# Substitutions in a minibinder against a Thioalkalivibrio head-tail joining protein

This site on a head-tail joining protein from an unclassified Thioalkalivibrio poses a problem of mixed chemistry. A helix rich in nonpolar side chains lies beside strands bearing both acidic and basic groups, and a binder must cover the one while accommodating the other.

Target sequence, possibly one domain of the protein: MIDFGPMHDQLFDAFGQAVTVDGTEVQGVVHHDMEVITDAGMGDRRTMLDLRPADAQGLRAGAPVQVQGDPRTYRLDQQVSHDGHVIRWMLR

Starting 68-residue minibinder: NNYSLSFEEISRRLKEILAEILLYLIENRGKGVSPYALVDKKVKDYGLSEKERKVLINSADEYEKKYQ

Nothing was measured in a laboratory; every structure and outcome here was computed.

The binder initially met the target through its first and third helices. All substitutions were made in the binder, and each trial was compared with its parent, the best design up to that point.

## Trial 1: L18F

Binder L18, in the first helix, lay against target F4 and M7. With phenylalanine there, predicted affinity was essentially unchanged, and the parent was kept. The ring reached only target M7, while binder Y63 lost its contact with target I2 and its hydrogen bond to the D3 backbone. The larger hydrophobe seemed tolerable but offered no advantage.

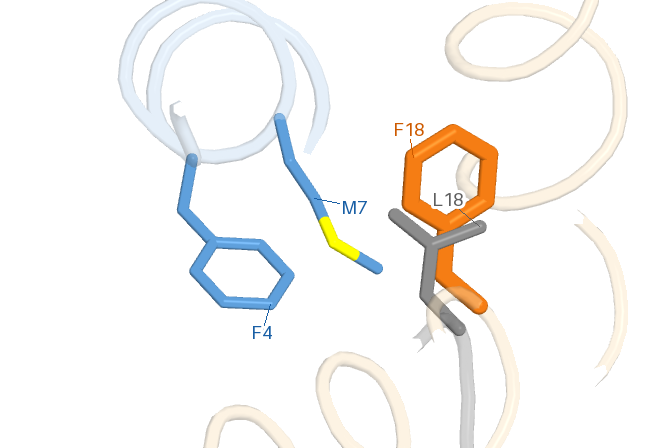
L18F beside target F4 and M7, with the old side chain in gray, the new one in orange and target residues in blue. These views use one predicted model apiece and draw its polar contacts as dashes; the text goes by what most predictions agree on, which may be fewer bonds.

## Trial 2: F7P

Binder F7, early in the first helix, nestled among target L11, F12, F15, V29, H31, D50 and V86. Proline was computed to be strongly unfavorable and was discarded. The binder could no longer be placed reliably, probably because proline's small ring could not fill this largely nonpolar pocket between helix and strands.

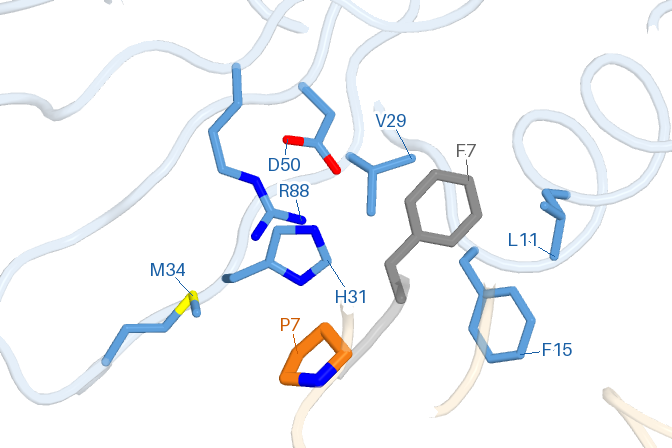
F7P with target L11, F15, V29, H31, M34, D50 and R88.

## Trial 3: K15W

Binder K15, in the first helix, ran along target F4, M7 and H8 and hydrogen-bonded to H8. Tryptophan made the design much less likely to bind, by the model, and the parent stayed. No dependable arrangement of the complex emerged. A rigid, bulky ring may have been a poor replacement for a flexible chain with a charged tip.

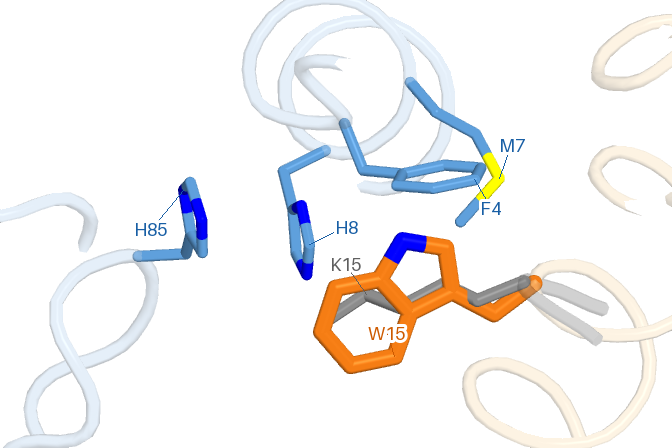
K15W near target F4, M7, H8 and H85.

## Trial 4: S6D and K54R

Neither binder S6, in the loop before the first helix, nor K54, in the third helix, touched the target consistently. With aspartate and arginine in their places, the modelled interface improved, and both were carried forward. Binder D6 formed a salt bridge with target R88, while R54 grazed target D13. The salt bridge was the more obvious explanation, but neither substitution was tested alone.

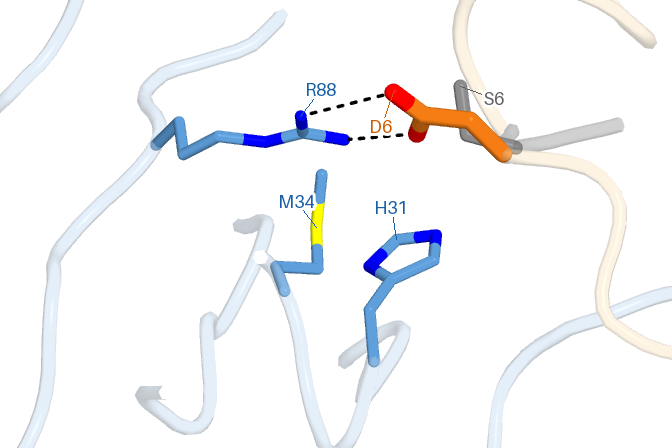
S6D with target H31, M34 and R88.

## Trial 5: E52D

Binder E52, in the third helix, only brushed target F15. Shortening it to aspartate had no appreciable effect on predicted binding, so the parent was retained. D52 brushed the same ring, suggesting that the length of an acid mattered little at this edge.

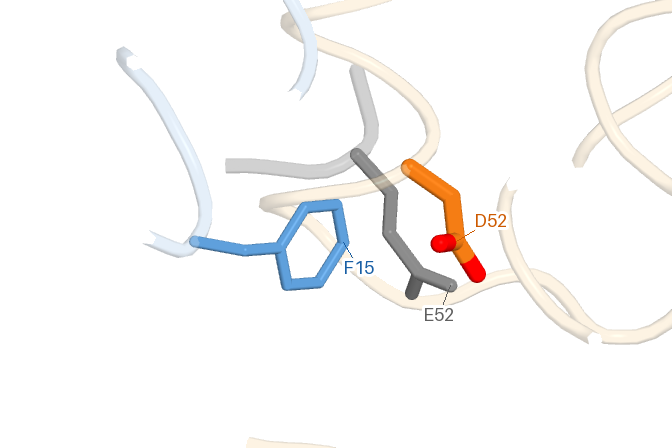
E52D beside target F15.

## Trial 6: I10F and N58V

Binder I10, in the first helix, rested on target F15, and N58, in the third, lay against target Q10 and hydrogen-bonded to it. Together, the substitutions were predicted to impair binding severely and were dropped. The model found no trustworthy placement for the binder. Phenylalanine might have crowded target F15, and valine could not supply the side-chain hydrogen bond, but their effects could not be separated.

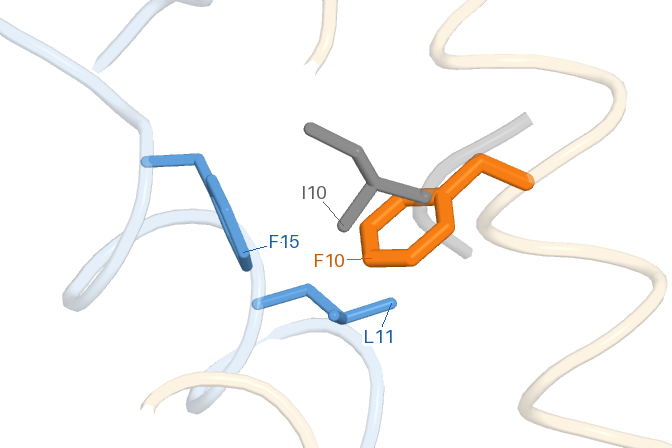
I10F with target L11 and F15.

## Trial 7: S11A

Binder S11, in the first helix, made glancing contact with target L11. Predicted affinity increased with alanine, and this design became the parent.

Binder A11 lightly touched target M7, H8 and L11. Elsewhere, binder S59 replaced V55 against target M7, binder E8 moved near the like-charged target D50, and binder K15 lost its hydrogen bond to target H8. These mixed shifts did not clearly explain the gain. Alanine may have helped by favoring the helix and removing a hydroxyl from nonpolar surroundings.

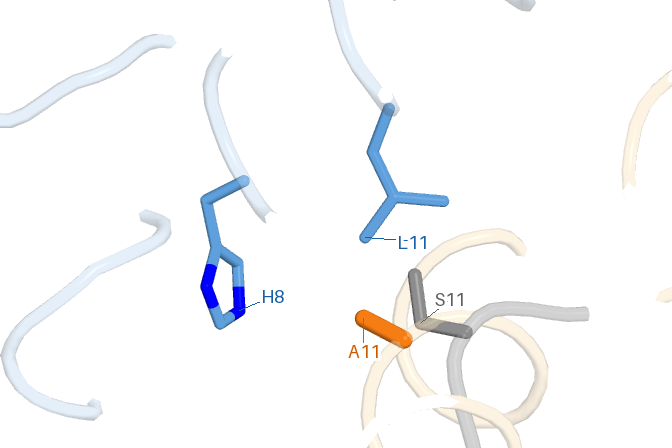
S11A beside target H8 and L11.

## Trial 8: K15F and N58M

In the parent, binder K15 lay along target F4 and M7, and binder N58 still touched and hydrogen-bonded to target Q10. With both substitutions, the modelled interface deteriorated sharply, and neither was kept. The binder's position became too uncertain to read contacts from. Each helix had lost a polar group, so this trial alone could not assign the cause.

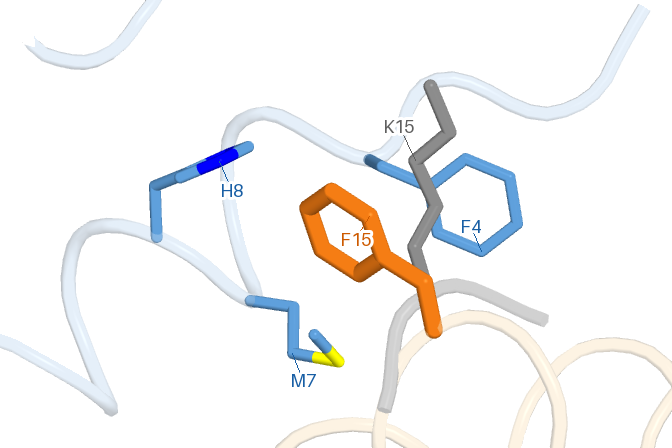
K15F with target F4, M7 and H8.

## Trial 9: V55A

Binder V55, in the third helix, sat against target Q10 and L11. Trimming it to alanine was computed to be unfavorable, and valine stayed. A55 reached the same residues, and binder L14 gained contact with target L11. The smaller side chain presumably filled the space less completely despite keeping its neighbors.

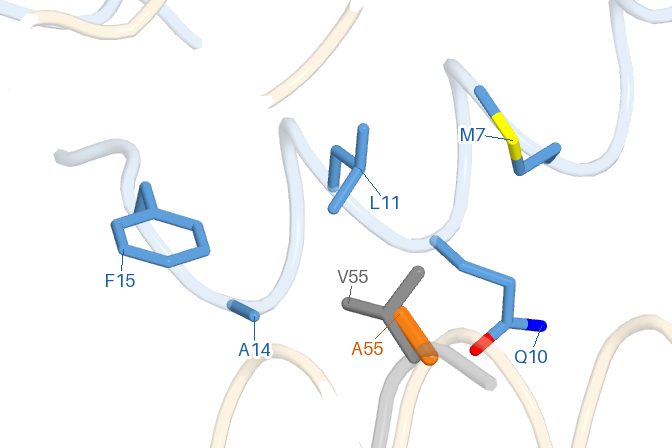
V55A among target M7, Q10, L11, A14 and F15.

## Trial 10: Y63L

Binder Y63, in the third helix, covered target I2 and D3 and hydrogen-bonded to the D3 backbone. Leucine lowered predicted affinity and was not adopted.

L63 had no lasting hold on the target. Binder K51 gained a hydrogen bond to the target A14 backbone, but binder D6 lost its salt bridge to target R88, and binder E8 drew away from target D50 and lost a hydrogen bond to target S81. Tyrosine's reach and hydroxyl may have helped seat the whole binder.

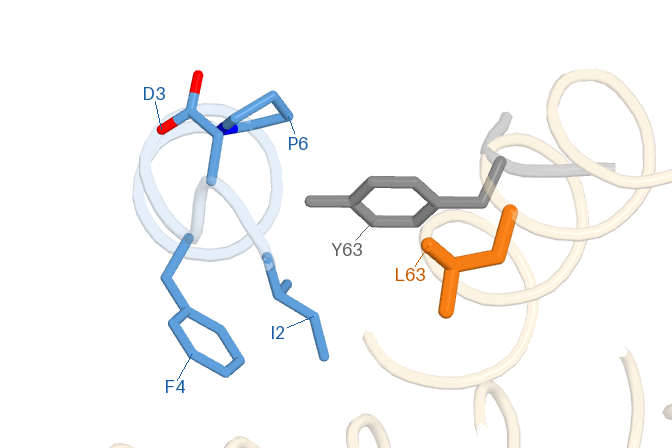
Y63L near target I2, D3, F4 and P6.

## Trial 11: F7W

The parent's F7 occupied the pocket lined by target L11, F12, F15, V29, D50 and V86. Tryptophan was predicted to impair binding greatly, leaving the parent in place. W7 retained only target L11, F15 and V29. The salt bridge from binder D6 to target R88 and the hydrogen bond from binder E8 to target S81 also disappeared. The larger ring probably could not settle as deeply.

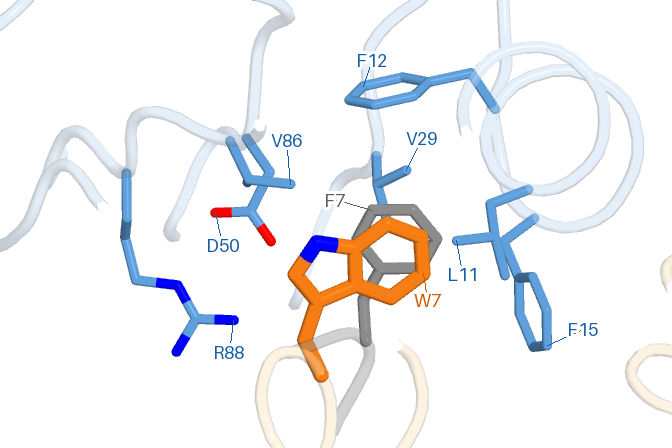
F7W among target L11, F12, F15, V29, D50, V86 and R88.

## Trial 12: F7Y and S59E

This trial added a hydroxyl to binder F7 in its pocket and put glutamate at binder S59, which touched target M7 from the third helix. The design was far less likely to bind, by the model, and was set aside.

Binder Y7 hydrogen-bonded to target H8 but left target F15 and D50, while E59 spread over target P6, M7 and Q10. Binder K15 and K51 gained hydrogen bonds, but Y63 lost its hold on target I2 and the D3 backbone. A repositioned ring, a charge against nonpolar residues, or both could have been responsible.

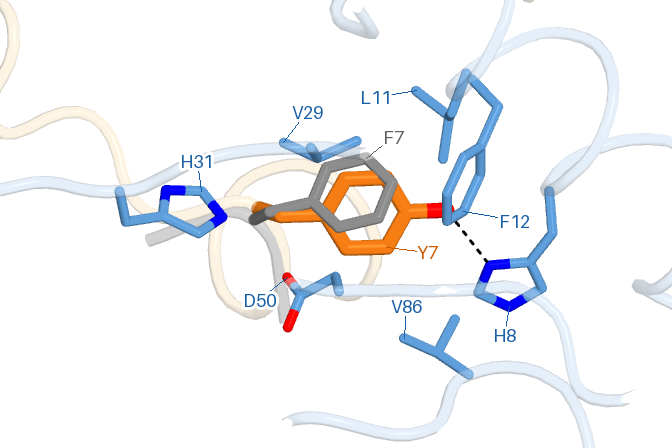
F7Y among target H8, L11, F12, V29, H31, D50 and V86.

## Trial 13: L18D

Aspartate replaced binder L18, which lay against target F4 and M7. Predicted affinity decreased steeply, so leucine remained. D18 touched only target M7, and nearby contacts shifted, with binder Y63 leaving target I2. Phenylalanine had also lost target F4 with little consequence, so the likelier cause was a carboxylate on a nonpolar patch, perhaps compounded by aspartate's weak preference for helices.

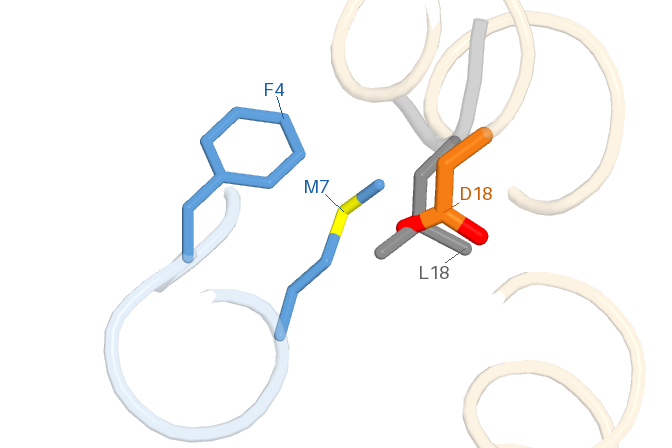
L18D beside target F4 and M7.

## Trial 14: K15F

Binder K15, lying along target F4 and M7, was now changed to phenylalanine on its own. The substitution was computed to be highly unfavorable and was rejected.

The new ring touched target F4, M7 and H8, while binder E8 lost its hydrogen bond to target S81 and moved away from D50. These contacts hardly explained so large a loss. Since tryptophan had also fared badly, the position may have required lysine's flexibility or charge. Its hydrogen bond to target H8 was an unlikely explanation, being already absent from the parent.

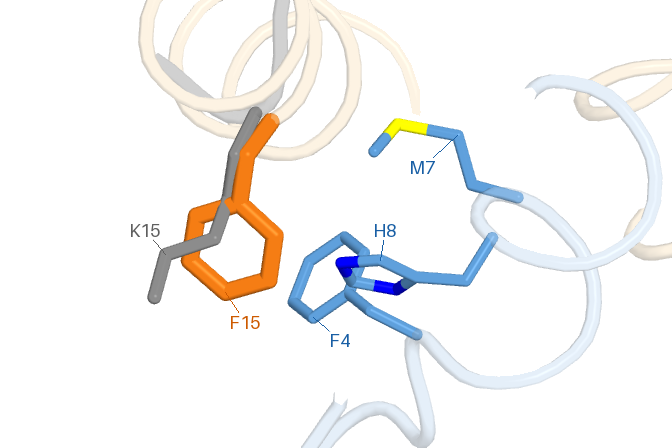
K15F alongside target F4, M7 and H8.

## Trial 15: S59Y

Tyrosine replaced the small binder S59 next to target M7. The modelled interface deteriorated markedly, and serine was kept. Y59 touched target P6 and hydrogen-bonded to the target D3 backbone, while binder Y63 lost that same bond and its contact with target I2. The new ring apparently displaced its neighbor. Y63 had also lost its hold in the design containing S59E, consistent with limited room here.

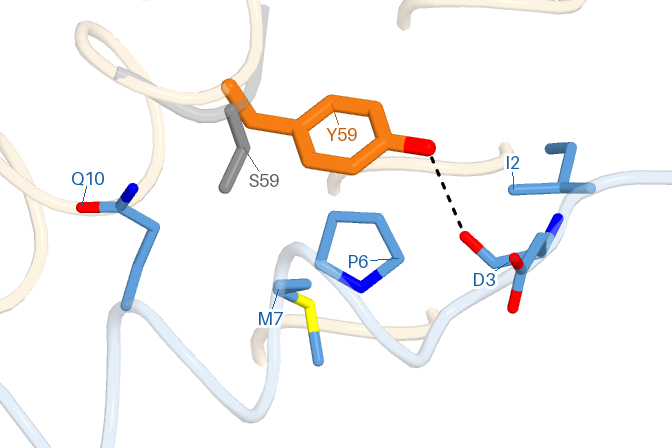
S59Y near target I2, D3, P6, M7 and Q10.

## Trial 16: L5N and F7M

Binder L5, in the opening loop, had no persistent target contact, whereas F7 filled the pocket between the target's helix and strands. The pair of substitutions reduced predicted affinity and was not carried forward. Binder N5 skimmed target H31, and the methionine reached only target L11 and V29. Poorer filling of the pocket was a plausible cause, although a contribution from L5N could not be excluded.

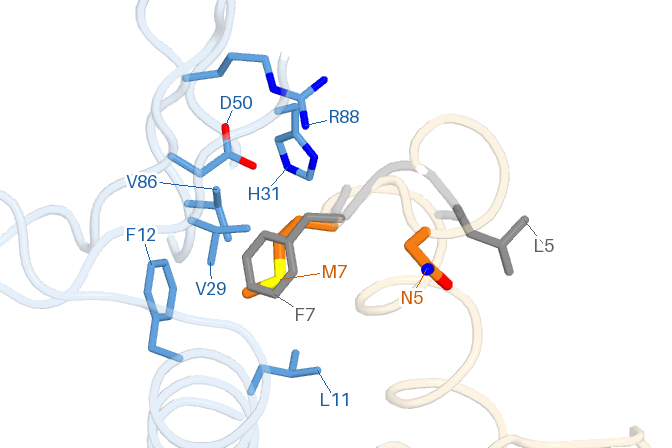
F7M and L5N with target L11, F12, V29, H31, D50, V86 and R88.

## Trial 17: E8L

Binder E8, in the first helix, lay against target R88, formed a salt bridge with it and hydrogen-bonded to target S81, but also sat near the acidic target D50. Leucine was predicted to improve binding, and this design became the parent.

Binder L8 settled against target V86 and R88. Nonpolar contact and relief from repulsion with target D50 probably outweighed the lost polar bonds, especially as binder D6 still paired with target R88.

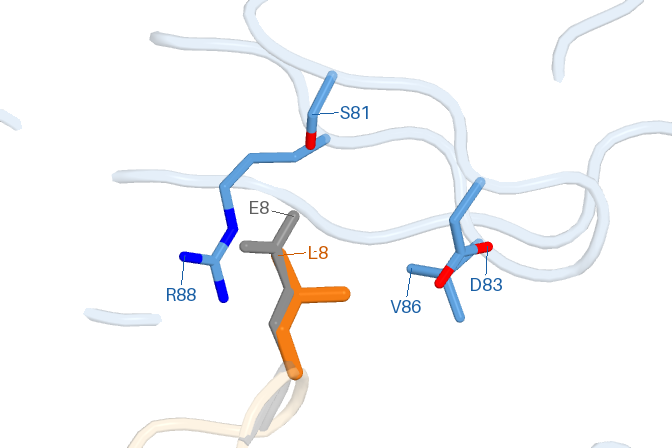
E8L with target S81, D83, V86 and R88.

## Trial 18: L14M and E52V

Binder L14, in the first helix, lightly touched target M7 and L11, and binder E52 brushed target F15. With methionine and valine there, the design was less likely to bind, by the model, and the parent stood. Both new side chains made fuller contact with those same residues, but binder K15 and S59 lost target M7. The added contacts may have disturbed existing ones, though neither substitution could be blamed individually.

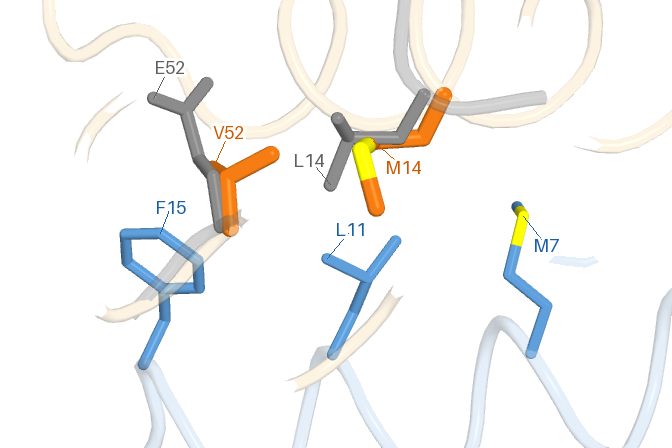
L14M and E52V with target M7, L11 and F15.

## The final design

The best design came from trial 17 and carried S6D, E8L, S11A and K54R. Its modelled interface was confidently placed and far better than the starting one.

Final sequence: NNYSLDFLEIARRLKEILAEILLYLIENRGKGVSPYALVDKKVKDYGLSEKERRVLINSADEYEKKYQ

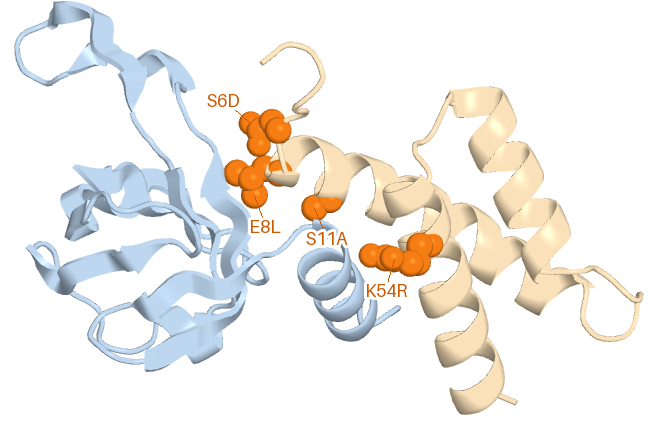
The whole final complex, with the target in pale blue, the binder in pale orange and side chains that differ from the start as orange spheres.

## What this target wants from a binder

The predictions favored phenylalanine at binder position 7, in the pocket around target L11, F12, F15, V29 and V86; every design that replaced it lost ground. Beside it, they favored leucine at 8 against target V86 and R88, rather than an acid near target D50. Aspartate at 6 paired with target R88, though its predicted benefit was never separated from that of arginine at 54.

Along the target helix, the model preferred alanine to serine at binder position 11, lysine to aromatics at 15, a hydrophobe at 18, valine to alanine at 55 and a small residue at 59. Tyrosine at 63 held target I2 and the D3 backbone. Binder I10 and N58 also contributed contacts, but were changed only alongside other residues, so their requirements remained uncertain.

The predictions argued against a carboxylate on the target's F4 and M7 patch, a ring too large for the pocket, and bulk that displaced binder Y63. New contacts alone did not ensure better predicted binding, particularly when they came at the expense of established ones.